Scientist: The target is the small subunit of acetolactate synthase from Psychrilyobacter. Its sequence is: MREYQVLVIMKDIPGVLSKISGLFSKRGFNINGITSGVSERDGFFRMTISVIGNKKIIEQIKKQVAKLVDVVEVQIFDKERTIKRELILVKIKTDFKTRTELIEVAEIFKGKIIDISHESLIIELIGDLDKIDGFLRLVQKFEVLEISRTGITAMHRGEKQ

The starting design is a 69-residue minibinder: GKELATVEVDKDDFRFEDDNPVYVLTYKGPNGFVFAIVNREAVYVFYYDKDGNLLRREKGKKVTVTYDQ

The predicted pose of the binder on its target:
């Protein structure tokens, strides 16, 4: 069992996201996250789907998604040459002592403090899964109030698409 | 403490091929825990008691971490 990222390019028309969601619900695929947005091709969306599974499950997902009329491309990202990034926002309860500690930690992780209020702050962090998970493990010692995660977006390195 | 463990954390033992990778190492004992955070610039070490109170900090390209085991 491991985490895979699947690229889906689909027509930017009403209902296409419902078709993807319906397929995954009907088949019971284990989805960790979905990110999507307009692509470099006019009229098409780019979607990155994070899936927990094995190679058999991922090939099944690829085949099933490819059957949808409005889907024009499906590929499984190549682990060896894939850049992956996620953005998170984390709100943490602070007092005068823990605030200084959190500012220091954020600086070490190259995160940004994007909000400071009386008893909390919000840290923005962008990175790969290991960096994000390391940060989230570390801040568990504090009182975390909210976490908002975008999900992973991904792209192959180099000229090959 | 009764038994002290020592480990050397050297920034140069880590790979920094990607943009801003960060590594987190945890050393835990009966009387507290330690986070060693390694980025491209340095090793940053935070020492805590068992209740999560920060006791001291260290920073360097190579840091010798000592903790109760």

Where does it sit?

Colleague: Mainly against target helices. All structures and effects here come from computation, not experiment. Binder Val22, Val24, Phe35, Ile37, Tyr44 and Phe46 cover a hydrophobic patch around target Ile108, Phe109, Gly134 and Leu138. Polar contacts reach the target's charged rim, including Glu101, Glu104, Lys110, Lys131 and Lys141. Each candidate mutates the incumbent, the best binder so far.

Scientist: What happens with Asp19 to Pro, Asn20 to Leu and Leu54 to Met?

Colleague: Predicted binding is reduced. Originally, Asp19 grazes target Arg85, Asn20 lies against target Lys110 with a backbone hydrogen bond to Lys131, and Leu54 meets target Glu101. Proline may distort the loop, but the candidate has no reliable placement to confirm that.

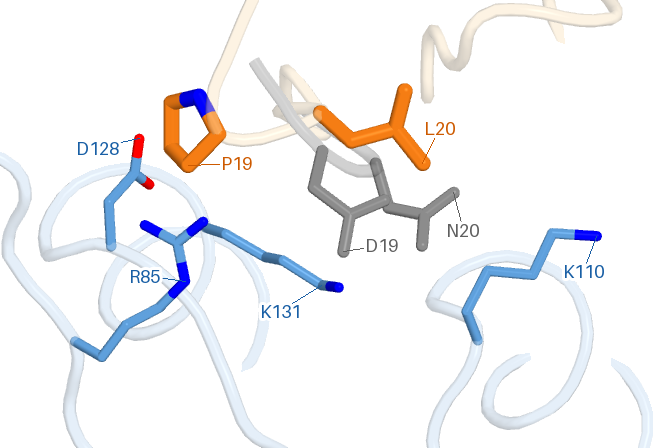
Asn20 to Leu and Asp19 to Pro near target Arg85, Lys110 and Lys131, with old side chains gray, new ones orange and target residues blue. The close-ups each come from a single predicted structure, whose polar contacts are dashed; a bond that most other predictions lack is treated as absent in the text.

Scientist: And Asn20 to Glu, Val22 to Ile and Ile37 to Phe?

Colleague: They are predicted to impair binding. Val22 touches target Phe109 and Lys131, while Ile37 sits centrally against target Ile108, Phe109 and Leu138. A phenyl ring might crowd that spot, though the new contacts are uncertain and no mutation is isolated.

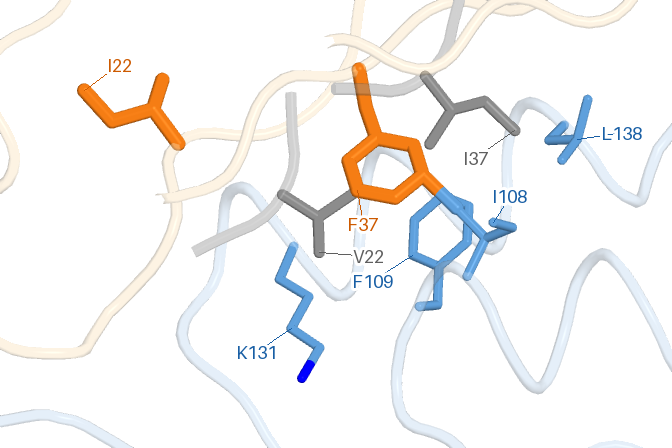
Ile37 to Phe and Val22 to Ile beside target Ile108, Phe109, Lys131 and Leu138.

Scientist: What about Asn39 to Met with Tyr44 to Lys?

Colleague: A predicted loss. Both original residues engage target Ile108, Asn39 by hydrogen bonding to its backbone and Tyr44 by packing. The new arrangement is unresolved, but methionine's side chain cannot donate that bond, and lysine lacks a broad ring.

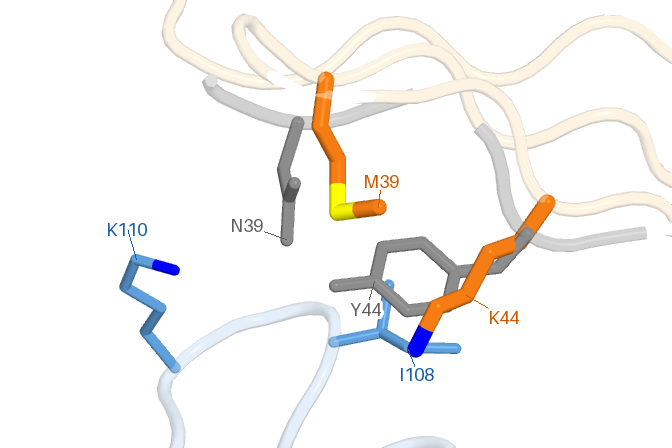
Asn39 to Met and Tyr44 to Lys near target Ile108 and Lys110.

Scientist: Phe35 to Leu and Phe46 to Gln?

Colleague: Predicted binding is weaker. Phe35 covers target Leu138, and Phe46, on the next strand, covers target Glu104 and Ile108. Removing both rings plausibly thins the hydrophobic packing, although the replacements cannot be placed reliably.

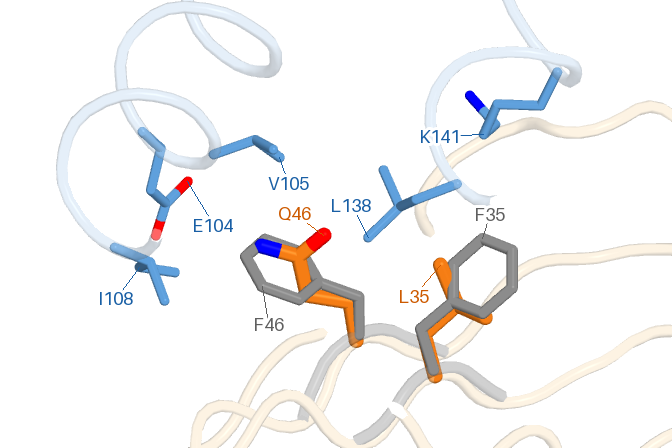
Phe35 to Leu and Phe46 to Gln, overlaid on the incumbent's pose, near target Glu104, Ile108 and Leu138.

Scientist: How do Asn20 to Lys, Ile37 to Val and Glu41 to Gln fare?

Colleague: Predicted binding is reduced. Glutamine lacks the charge behind Glu41's salt bridge to target Lys110, valine offers the central patch less surface, and Lys20 adds positive charge where Asn20 meets target lysines. With no dependable model of the complex, any of these could matter.

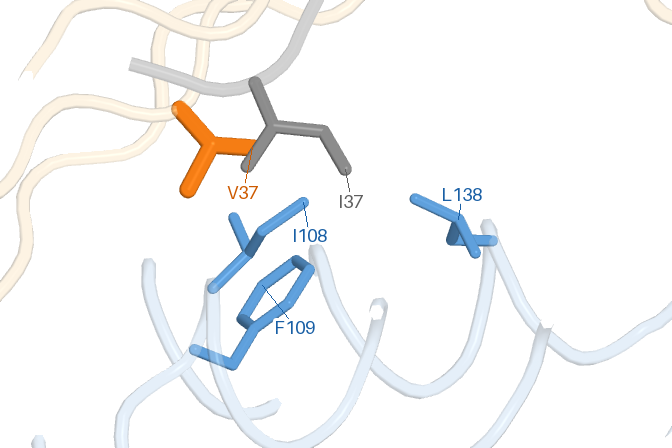
Ile37 to Val against target Ile108, Phe109 and Leu138.

Scientist: Val22 to Tyr with Tyr44 to Leu?

Colleague: A large predicted loss. Tyrosine may be too bulky for valine's place against target Phe109 and Lys131, while Leu44 gives up the ring on target Ile108. That is inference from the old contacts alone.

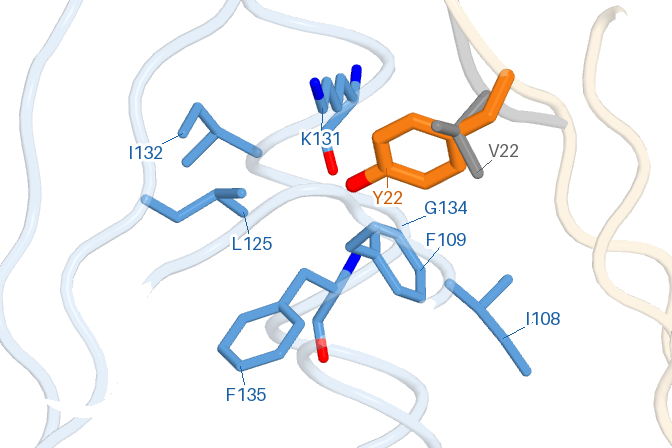
Val22 to Tyr, overlaid on the incumbent's pose, among target Phe109, Lys131, Gly134 and Phe135.

Scientist: What of Phe46 to Leu, Leu54 to Arg and Arg57 to Met?

Colleague: Predicted binding is essentially unchanged. Arg54 forms salt bridges with target Glu101 and Glu104, while Arg57's bridge to Glu104 disappears. Leu46 and Met57 only graze the target. Binder Ile37 leaves target Leu138, and binder Asp18 is no longer near the like-charged target Asp128. Better electrostatics may offset poorer packing, and the starting design stays the incumbent.

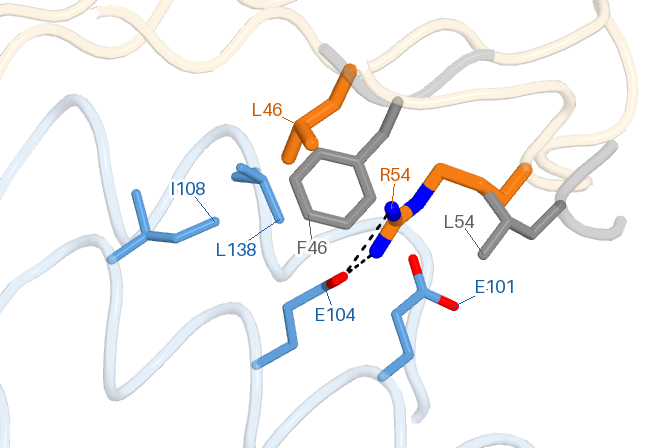
Phe46 to Leu and Leu54 to Arg near target Glu101, Glu104, Ile108 and Leu138.

Scientist: Val24 to Tyr and Tyr48 to Arg?

Colleague: Predicted binding is much weaker. Val24 fits against target Phe109 and Gly134, where a close approach probably leaves little room for a ring. Tyr48 hydrogen bonds to target Glu101 and leans on Lys141, which might repel arginine. Neither new side chain can be located confidently.

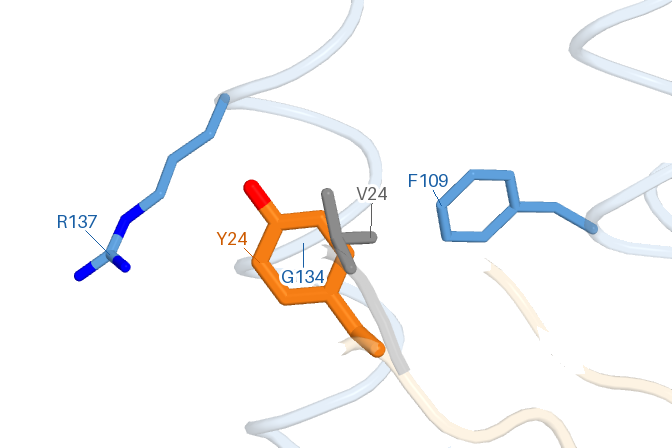
Val24 to Tyr beside target Phe109, Gly134 and Arg137.

Scientist: And Gly52 to Ser with Thr66 to Val?

Colleague: Predicted binding is about the same, so neither is kept. Gly52's backbone hydrogen bond to target Lys141 gives way to a glancing contact, suggesting that bond is dispensable. Binder position 66 has no lasting contact either way.

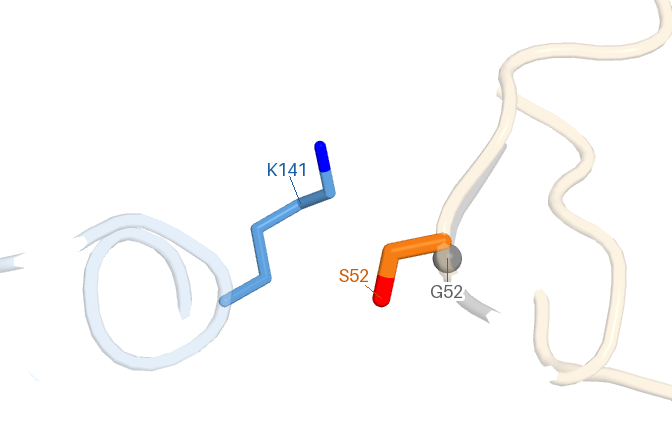
Gly52 to Ser next to target Lys141.

Scientist: What do Leu54 to Pro and Arg57 to Lys do?

Colleague: They are predicted to impair binding greatly. Leu54 rests on target Glu101, and Arg57 packs and pairs with target Glu104. Proline could bend the loop, and lysine keeps the charge without arginine's reach, but the resulting geometry is unknown.

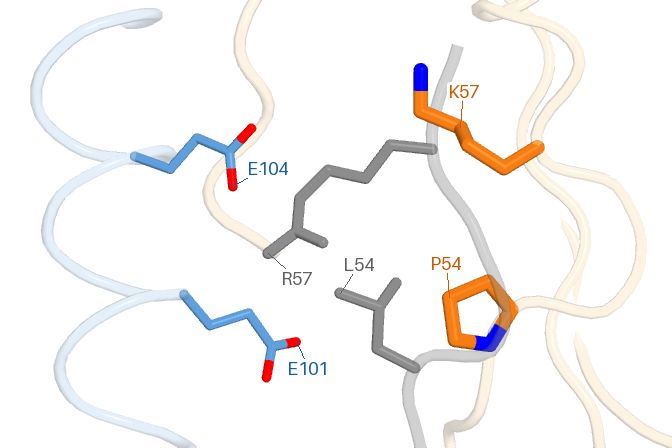
Arg57 to Lys and Leu54 to Pro, overlaid on the incumbent's pose, near target Glu101 and Glu104.

Scientist: Glu41 to Asp and Arg57 to Glu?

Colleague: Predicted binding is sharply reduced. Aspartate shortens the side chain reaching target Lys110, and Glu57 puts a like charge where arginine pairs with target Glu104. Both salt bridges may fail, though no trustworthy complex emerges.

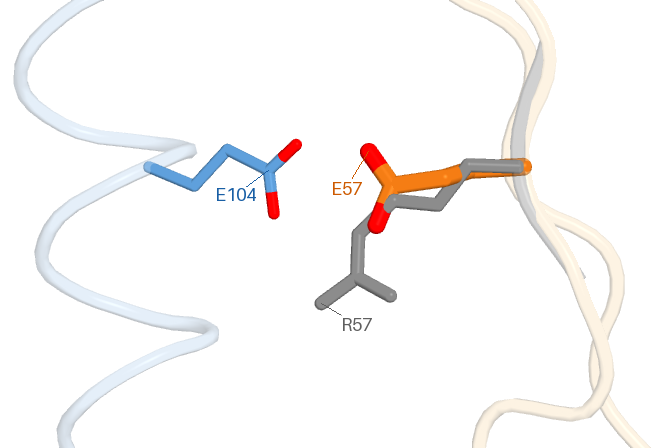
Arg57 to Glu, overlaid on the incumbent's pose, opposite target Glu104.

Scientist: How about Phe35 to Met with Asn53 to Glu?

Colleague: That gives a predicted loss. Asn53 only brushes target Lys97, whereas Phe35 packs against target Leu138. The new contacts are unclear, but this and the Leu35 candidate hint that a flat ring suits the position.

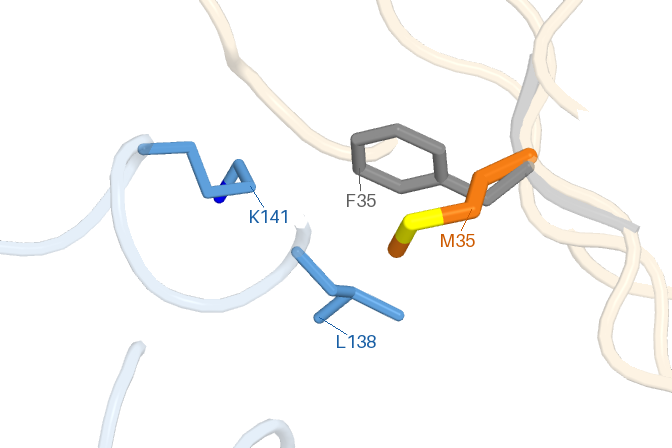
Phe35 to Met, overlaid on the incumbent's pose, near target Leu138 and Lys141.

Scientist: Gly52 to Asp and Arg57 to Asn?

Colleague: Predicted binding is weaker. Aspartate might attract target Lys141, Gly52's backbone partner, but neutral asparagine cannot keep the salt bridge to target Glu104. That cost may dominate, although the binder's placement is uncertain.

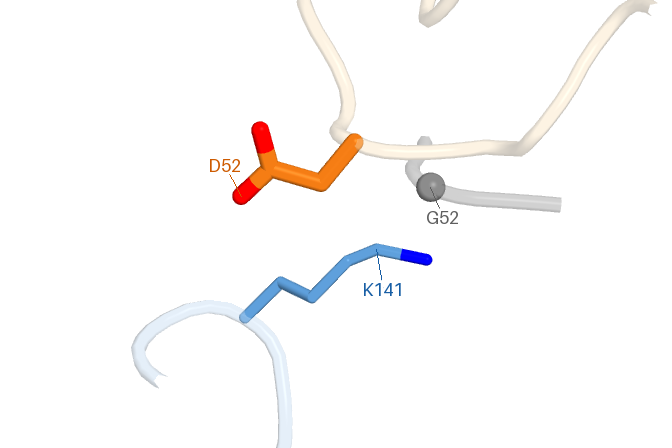
Gly52 to Asp beside target Lys141.

Scientist: What about Val22 to Ile with Phe35 to His?

Colleague: Predicted binding is improved, and this becomes the incumbent. Ile22 still meets target Phe109 and Lys131, with an extra carbon, and His35 keeps a ring on target Leu138. Nearby, binder Asp19 takes over Asn20's packing on target Lys110 and gains a backbone hydrogen bond to Lys131, while Asn20 bonds to target Asp128's backbone. Binder Asp18 loses both its unfavorable closeness to target Asp128 and its salt bridge to Arg157.

The rearranged loop may contribute, but neither mutation earns sole credit. Ile22 also appeared in a losing candidate, so its companions seem to matter.

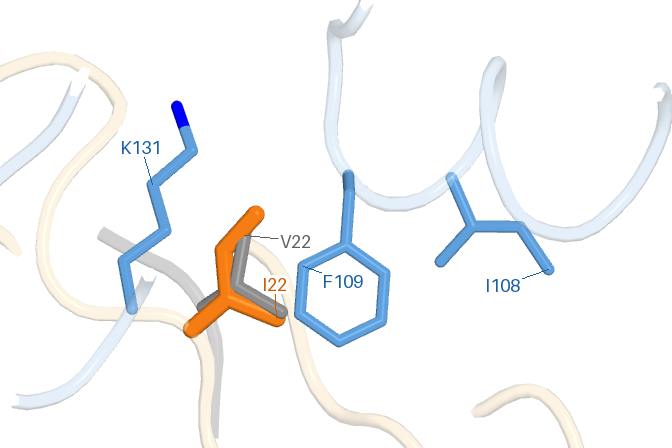
Val22 to Ile beside target Ile108, Phe109 and Lys131.

Scientist: On that incumbent, Asp19 to Ser, Tyr44 to Phe and Phe46 to Met?

Colleague: A large predicted loss. Asp19 now engages target Lys110 and Lys131, and both aromatics cover target Ile108. Losing an acid near lysines, a hydroxyl or a ring could each hurt, and there is no reliable structure to distinguish them.

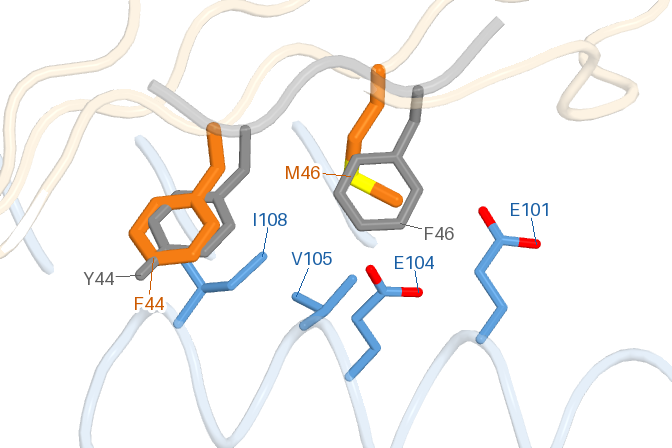
Phe46 to Met and Tyr44 to Phe near target Glu104, Val105 and Ile108.

Scientist: Asp19 to Glu, Asn39 to Gln and Glu41 to Lys?

Colleague: These are predicted to impair binding. Lys41 reverses the charge that pairs with target Lys110. The others lengthen residues that meet target Lys110, Lys131 and the Ile108 backbone. Repulsion and poorer fit are plausible, though the new contacts are undetermined.

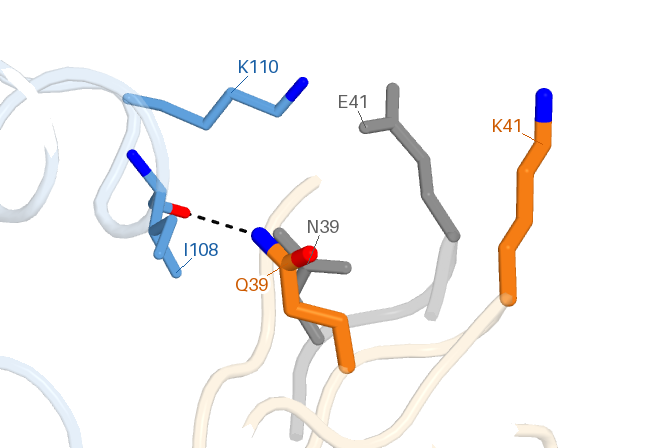
Asn39 to Gln and Glu41 to Lys near target Ile108 and Lys110.

Scientist: And Asn20 to Tyr, Asn53 to Asp and Arg57 to Leu?

Colleague: Predicted binding is far weaker. Asn20 nestles against target Arg85 and Asp128, where tyrosine may not fit, and leucine forfeits the salt bridge to target Glu104. Asn53 has no stable contact to lose. How this candidate would sit remains unclear.

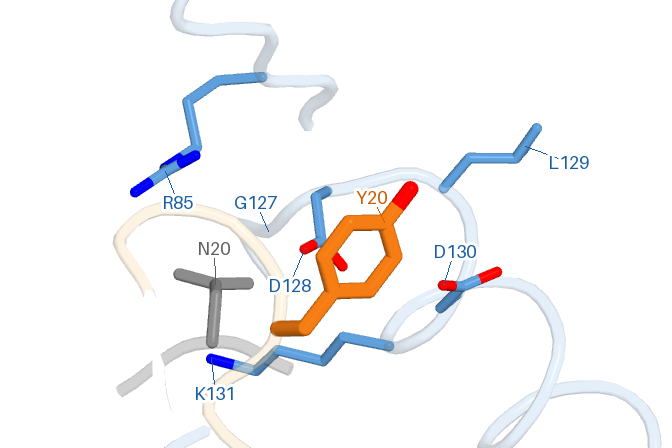
Asn20 to Tyr, overlaid on the incumbent's pose, near target Arg85, Gly127, Asp128 and Lys131.

Scientist: What happens with Arg15 to Asp and Pro21 to Val?

Colleague: A large predicted gain, and both are carried forward. Binder position 15 has no persistent contact before or after. Pro21 skims target Asp128 and Asp130, and Val21 skims Asp128 and Lys131.

The clearer changes lie elsewhere. Binder Asp18 gains a salt bridge to target Arg85, and binder Thr26 a hydrogen bond to target Arg137. Binder Asn20 trades its earlier packing and bond with target Asp128 for a backbone-to-backbone hydrogen bond. Removing proline may let the loop settle, or the charge reversal may reposition it.

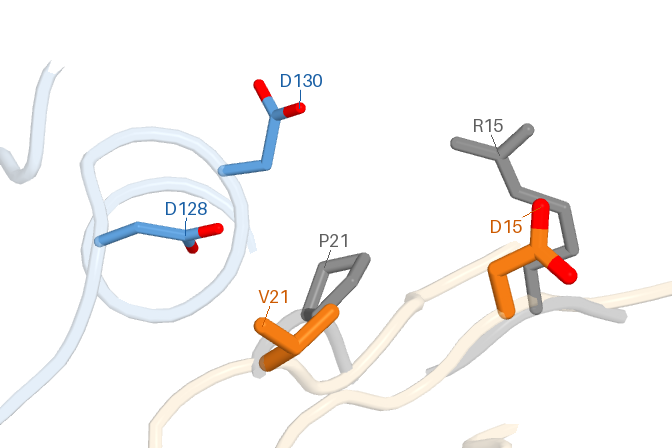
Pro21 to Val and Arg15 to Asp, with target Asp128 and Asp130.

Scientist: Leu25 to Phe, Phe33 to Val and Asp68 to Glu?

Colleague: Predicted binding is stronger, and all three are kept. None of these strand positions touches the target steadily before or after, as Phe33 has already lost its initial contact with target Lys141. The contacts do not explain this gain.

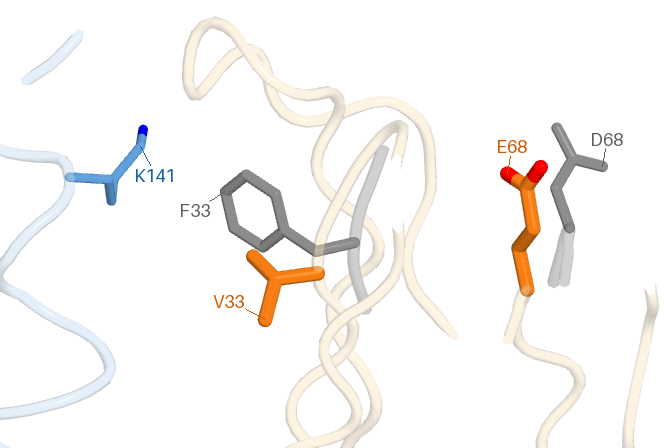
Phe33 to Val and Asp68 to Glu, with target Lys141.

Scientist: Which design is best overall?

Colleague: That one, with a confidently modelled interface and much stronger predicted binding than the start. It carries Asp15, Val21, Ile22, Phe25, Val33, His35 and Glu68: GKELATVEVDKDDFDFEDDNVIYVFTYKGPNGVVHAIVNREAVYVFYYDKDGNLLRREKGKKVTVTYEQ

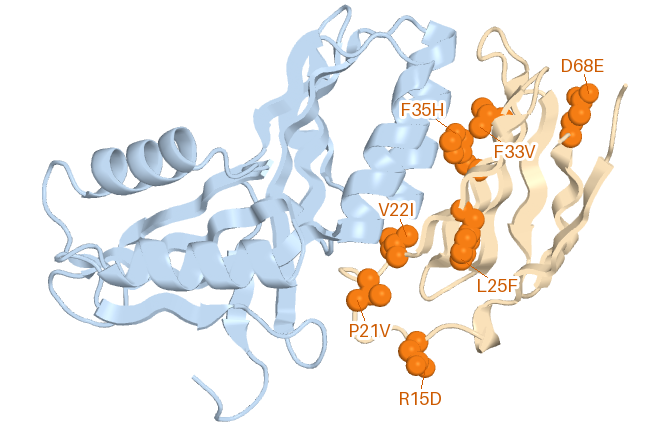
The final complex, with the target pale blue, the binder pale orange and side chains that differ from the start as orange spheres.

Scientist: So what does this target want from a binder?

Colleague: The predictions favor a closely fitted hydrophobic center. Branched aliphatic side chains at binder positions 22, 24 and 37 cover target Phe109 and its neighbors, a ring at 35 meets target Leu138, and aromatics at 44 and 46 cover target Ile108.

Around it, they favor complementary polar groups: binder Glu41 for target Lys110, binder Arg57 for target Glu104, and hydrogen bonds from binder Asn39, Tyr48 and Thr26 to the target's Ile108 backbone, Glu101 and Arg137, respectively. In the binder's acidic loop, Glu17, Asp18 and Asp19 meet target Arg157, Arg85 and Lys110, while Asn20 pairs backbones with target Asp128.

They disfavor bulky rings at binder positions 22, 24 and 37, proline in the contacting loops, and removing the rim's salt bridges without replacement. Because the mutations come in groups, each of these preferences remains an inference.